Side-chain chemistry of a minibinder against a HIT domain-containing protein

A site that mixes aliphatic and aromatic side chains with histidines, acids and exposed backbone poses a double problem: a binder must cover nonpolar surface without leaving polar groups buried and unpaired. The target here is a HIT domain-containing protein from Planctomycetota, and the binder is a helical protein of 67 residues. All structures and outcomes below are computed, and none has been tested experimentally.

Target: MAEADCPLCQAIAAGYAADTLVWEFPHSLAILGPWQYYHGYCVLISKTHARELNRLPAKVRRDYLEEMSVLADAVESAFAPRKLNIESLGNVVPHLHWHLFPRYETDADHLKAVWLALDAAERDPARKTALQTGLTPREVTIARLQAALRERIGS

Starting binder: MRSFSAEEERAIRALLREIQEFLEENADDPSLDPGRVRTDFLILILGIGVDRAAAAFRRWRRRYLAR

Modelled complex:
Amino acid sequence: MAEADCPLCQAIAAGYAADTLVWEFPHSLAILGPWQYYHGYCVLISKTHARELNRLPAKVRRDYLEEMSVLADAVESAFAPRKLNIESLGNVVPHLHWHLFPRYETDADHLKAVWLALDAAERDPARKTALQTGLTPREVTIARLQAALRERIGS
Amino acid sequence: MRSFSAEEERAIRALLREIQEFLEENADDPSLDPGRVRTDFLILILGIGVDRAAAAFRRWRRRYLAR
């Protein structure tokens, strides 16, 4: 897929609104994901148009991986999940991005990949809405993530 | 908080129906993970808006159907 036709490249260029943007790192953009039942679910989008980590220039790759680790630390500090599922997939849009799904014991399915629940919700509109909405307003979740990031990165 | 106009909300609902119909039409394809498909297009809607996300979905769908 050419960069001009890549929808994630277009999203980086347009920018995300305040109810979605978490943080802009030098090599990536952190946004709050659409499934906030998983409280604090973030997506980290590479600013570099690449399909694979191994195709990034070595310095960019190291910095991108560090940025993912810093975001993971912020999620852990802010929300104390039992586990963080960090997934690099890209089968639909093959531009590098990470899904960071926090997992909590209050989710009966926390031992399974989130995609099982999300796939099942395609046949259950009430469950789909519940998975999207979560219990916390997006702006509150973003503010907590931003505070945790400021502490780790400094002013 | 982000707000959508009534027009944008209608367009978003229409795109989500289009995606839903596609996923239902291909529900017996074990290589298709419907939650992952929806997730990626929700991420796009949040960033580039509904018109560009719809174009991206239709381009992706054409490639999927051609395989």

The binder makes most of its contacts through its second helix. Each mutant is built on, and compared with, the best design so far, called the baseline.

(1) L44I changes a second-helix leucine that rests against target P7 and L8. Predicted binding goes up, and the mutant becomes the baseline. I44 keeps P7 but leaves L8, while binder D40 gains a hydrogen bond to target H97. Branching nearer the backbone may let the helix settle more favorably.

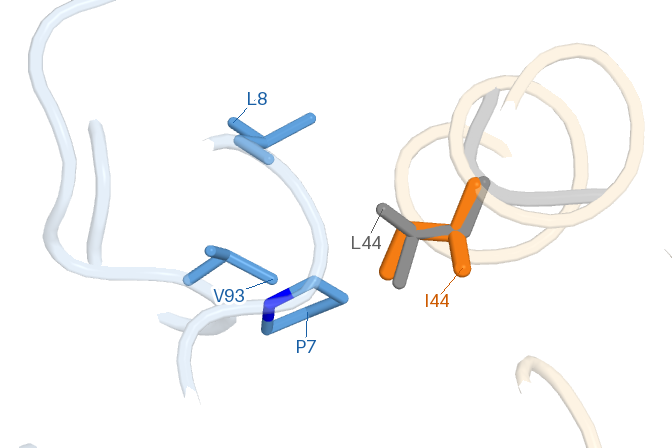
L44I beside target P7, L8 and V93, with the old side chain gray, the new one orange and target residues blue. These views use one predicted model apiece and draw its polar contacts as dashes; the text goes by what most predictions agree on, which may be fewer bonds.

(2) R52F replaces a third-helix arginine that only grazes target Q10 and A14. The modelled mutant is seemingly a much weaker binder and is discarded. F52 lies against target P7 and Q10, but binder I43 loses target P34. The rigid ring may gain its contacts by disturbing the neighboring helix.

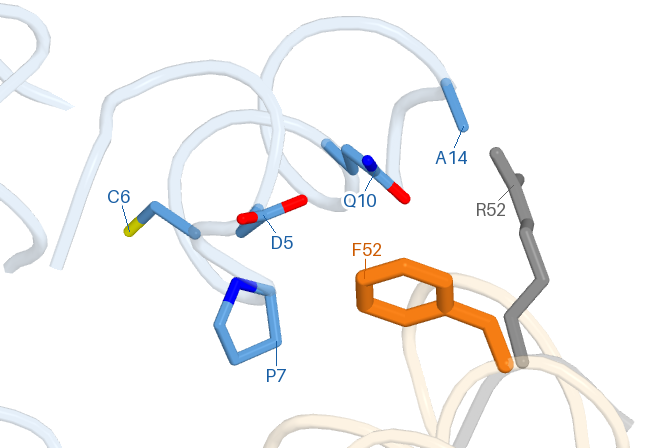
R52F with target P7, Q10 and A14.

(3) I44R puts a long cation in place of the isoleucine touching target P7. The prediction is far looser binding, so I44 stays. The binder adopts a different pose, with R44 against target W35. The nonpolar patch around that proline probably cannot accommodate so long and charged a group.

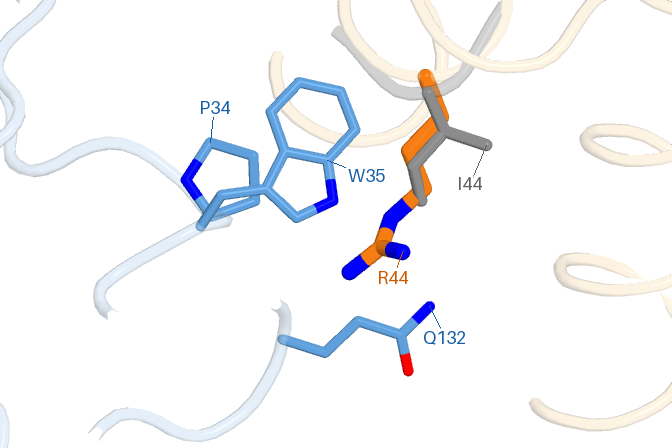
I44R with target P34, W35 and Q132, the old binder laid onto the new pose.

(4) P34Y removes a proline at the start of the binder's second helix, in contact with target D119 and E122. According to the model, this likely diminishes binding, and the baseline stands. Y34 only brushes target D119, and binder I43 loses target P34. Proline suits the first turn of a helix and may offer a close fit that tyrosine cannot reproduce.

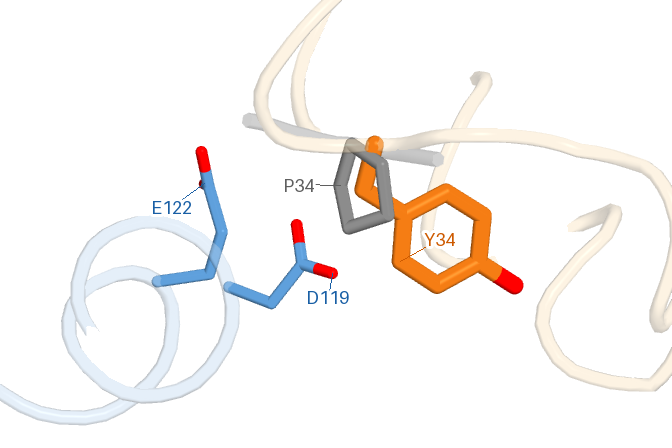
P34Y with target D119 and E122.

(5) I43P alters a residue that contacts target P34 and V43 and hydrogen-bonds through its backbone to target Y16. Predicted binding drops sharply, and the mutation is rejected. The model cannot place this binder with confidence, so no new contacts can be read. Proline lacks an amide hydrogen and probably distorts the main binding helix at this point.

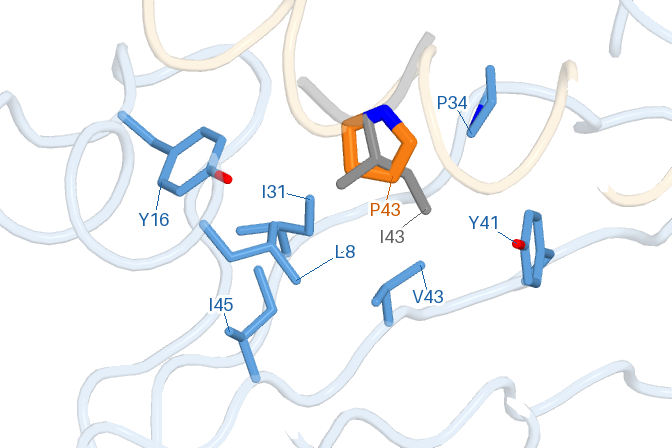
I43P with target Y16, P34 and V43.

(6) L42A and G47A are introduced together in the second helix, where L42 covers target P34 and W35, and G47 skims target A11, A14, G15 and Y16. The mutant appears a much weaker binder in the model, and neither mutation is kept. A42 retains only target P34, and A47 meets target Y16. The hydrogen bonds from binder I43 to target Y16 and binder D40 to target H97 disappear. The methyl at 47 may wedge the helix away, though the two effects cannot be separated.

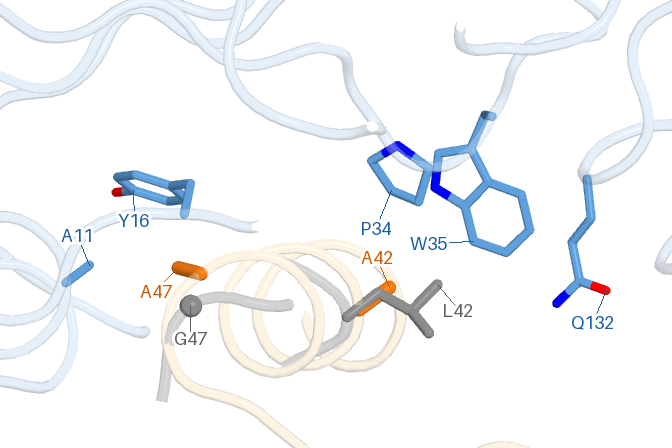
L42A and G47A with target A11, Y16, P34 and W35.

(7) L42F and I43F place rings where L42 touches target P34 and W35, and I43 touches target P34, V43 and Y16. Far looser binding is expected, and the baseline is retained. F42 loses target W35. F43 keeps its bond to target Y16 and reaches target L8, I31, V43 and H97, but binder D40 loses target V93 and its bond to H97. The added bulk may displace this polar contact, although neither ring can be blamed alone.

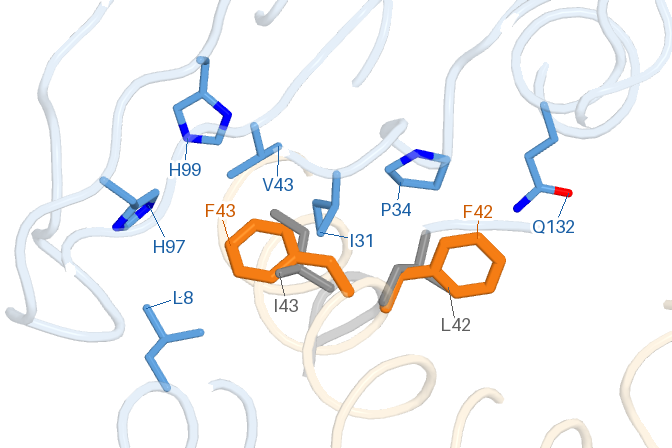
L42F and I43F with target L8, I31, P34, V43 and H97.

(8) F22L changes a first-helix residue with no lasting target contact, while R36E reverses the charge of a second-helix residue lying against target L89 and W115. The pair likely enhances binding in the model, and both mutations enter the baseline. L22 remains off the interface. E36 contacts target L89, N91 and V92, hydrogen-bonding to the backbone of G90 and N91 and to the N91 side chain. Binder V37 also gains target V92. A carboxylate suits a loop offering amide donors, but a contribution from L22 cannot be excluded.

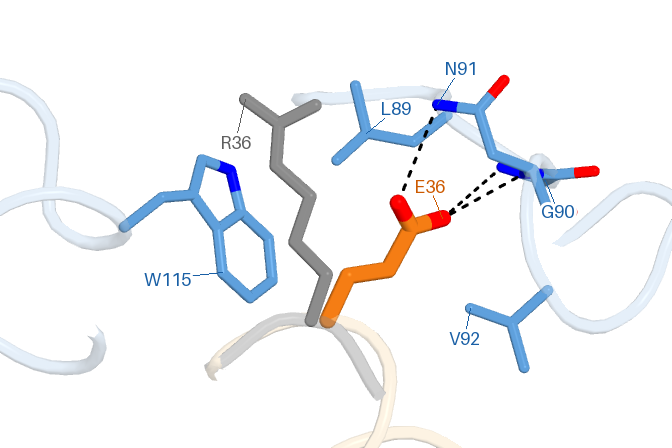
R36E with target L89, G90, N91, V92 and W115.

(9) L42T makes the residue covering target P34 and W35 smaller and more polar. Computed binding stays about level, so L42 remains. T42 keeps target P34 and gives up W35, suggesting that this contact with the tryptophan contributes little.

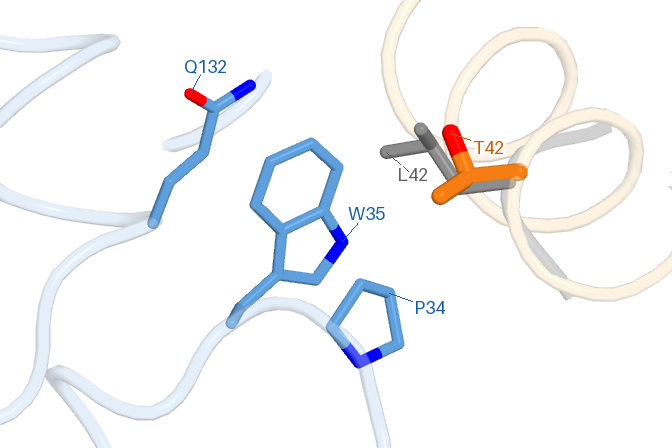
L42T with target P34, W35 and Q132.

(10) L42Q offers an amide in place of the same leucine on target P34 and W35. The modelled mutant is seemingly no different as a binder and is not adopted. Q42 keeps only target P34. Binder E36 trades its bonds to target N91 for one to target H99, while the backbone of binder S31 bonds to N91. These exchanges may roughly cancel.

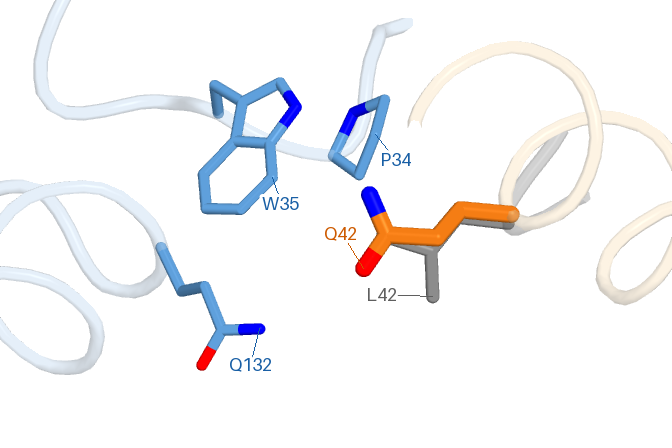
L42Q with target P34, W35 and Q132.

(11) L46W enlarges a second-helix residue that sits against target Y16 and T20. The model anticipates steady binding, and the baseline is unchanged. W46 keeps both partners and adds target G33, P34 and R138, while binder T39 loses its packing against target W35. There is apparently room for a ring, but little net reward for covering more surface.

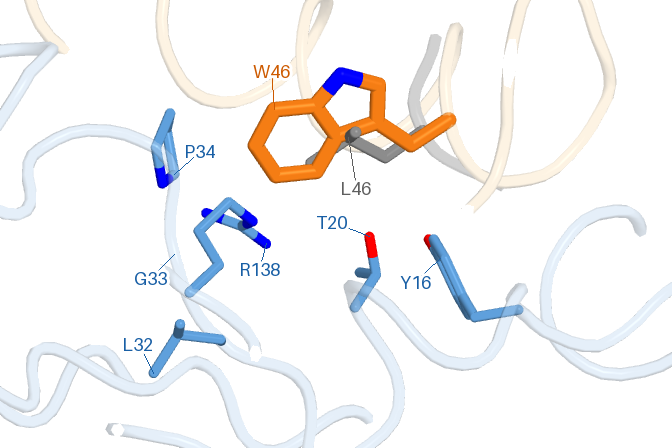
L46W with target Y16, T20, G33, P34 and R138.

(12) L42W and I48Y enlarge the leucine on target P34 and W35 and a second-helix isoleucine on target Q10 and A11. The model indicates that binding likely diminishes, so both are set aside. Each ring keeps the old partners, W42 adding target Q132 and Y48 adding target A14, while binder P34 loses target D119. The helix may shift to make room, but the contacts do not clearly explain the result or implicate either ring.

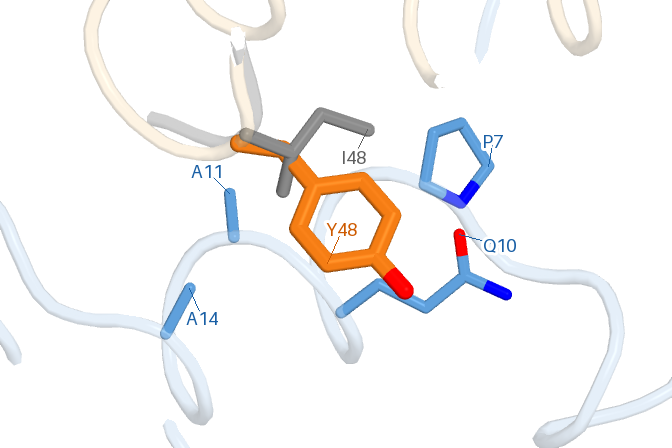
I48Y with target P7, Q10, A11 and A14.

(13) I44M substitutes an unbranched, flexible chain for the isoleucine on target P7. Predicted binding falls steeply, and I44 is retained. M44 touches target P7 and V93, so lost contacts do not explain the fall. Taken with leucine and arginine, it suggests that this position prefers a compact, branched shape, and that hydrophobicity alone is insufficient.

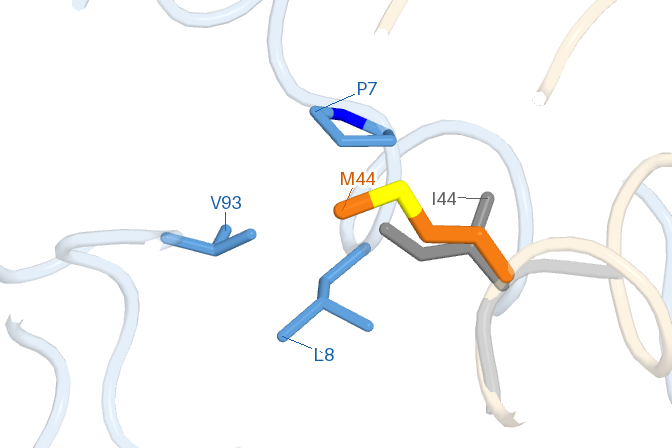
I44M with target P7, L8 and V93.

(14) E36N neutralizes the glutamate bonded to target G90 and N91, and I44G removes the side chain on target P7. This mutant is seemingly a weaker binder in the model and is not carried forward. N36 contacts target L89 and W115 and bonds to target H99 instead of G90 and N91. G44 scarcely reaches target P7 and L8. Lost loop bonds, lost packing or glycine's poor helix propensity could each be responsible.

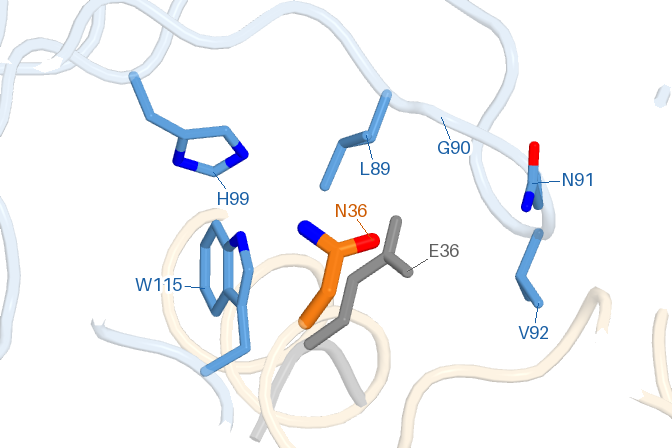
E36N with target L89, G90, N91, H99 and W115.

(15) R38Q and L46F both alter the second helix. R38 forms a salt bridge with target E122 and touches target W35 and the like-charged K128, while L46 rests on target Y16 and T20. Binding is predicted to hold steady, and the baseline stays. Q38 hydrogen-bonds to target E122, and F46 adds target P34. Escaping repulsion may offset the lost salt bridge, and the ring, like tryptophan before it, seems to add little, though opposing effects could be hidden.

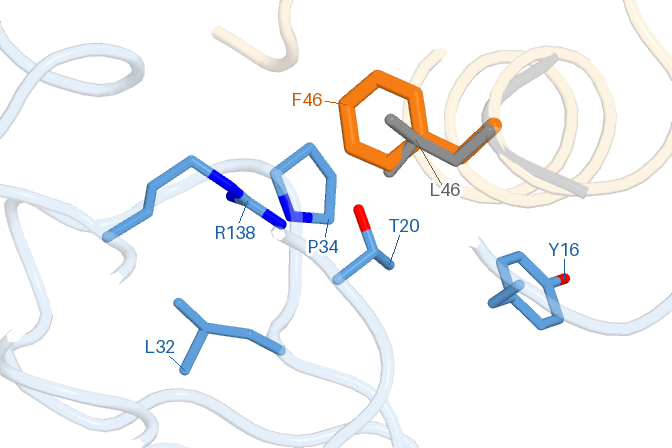
L46F with target Y16, T20, P34 and R138.

(16) L46E puts an acid in place of the leucine on target Y16 and T20. The model suggests that this likely enhances binding, and the mutant becomes the baseline. E46 keeps only target Y16. Binder M1 gains packing and a backbone hydrogen bond with target P34, and the backbone of binder S31 bonds to target N91 as E36 releases it. Attraction to nearby target R138 is conceivable, but no salt bridge appears, so the cause remains uncertain.

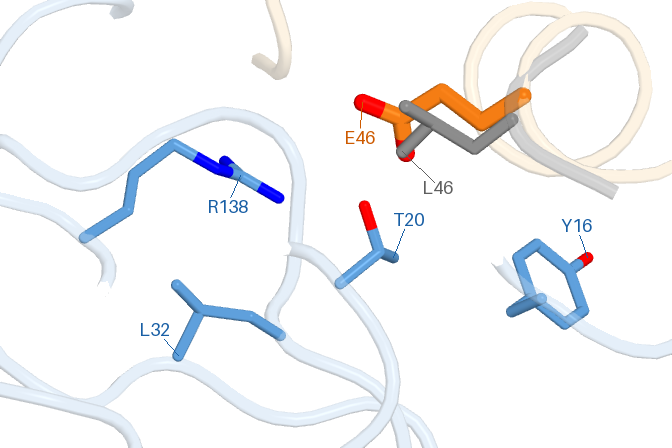
L46E with target Y16, T20, L32 and R138.

The best design overall carries F22L, R36E, L44I and L46E. It is predicted to bind far better than the starting design, and its interface is modelled with confidence.

Final binder: MRSFSAEEERAIRALLREIQELLEENADDPSLDPGEVRTDFLIIIEGIGVDRAAAAFRRWRRRYLAR

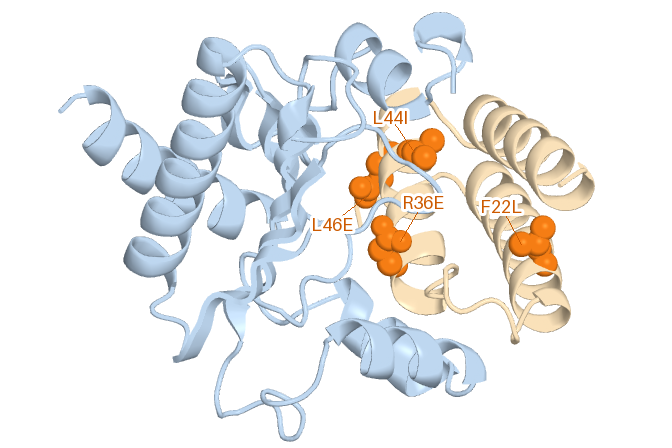
The final complex, with the target pale blue, the binder pale orange and side chains that differ from the start shown as orange spheres.

The predictions favor an intact second helix with compact nonpolar side chains at its center: binder I44 against target P7 and V93, and binder I43 against target P34 and V43, with its backbone bonded to target Y16. Binder P34 is preferred to tyrosine beside target D119. Retaining G47 and I48 is prudent, although each was changed only in a double mutant.

The favored polar contacts come from binder D40, bonded to target H97 and H99, and binder E36, bonded to the backbone of target G90, though the benefit of E36 was seen only alongside F22L. Binder R38 pairs with target D119 and E122 but may be replaceable by glutamine. At binder position 46, glutamate is preferred to leucine or a ring, while position 42 tolerates threonine or glutamine.

The predictions disfavor proline at binder position 43, arginine or methionine at 44, phenylalanine at 52, and paired rings at 42 and 43 or 42 and 48. None of the aromatic substitutions improves predicted binding, even where it touches more of the target.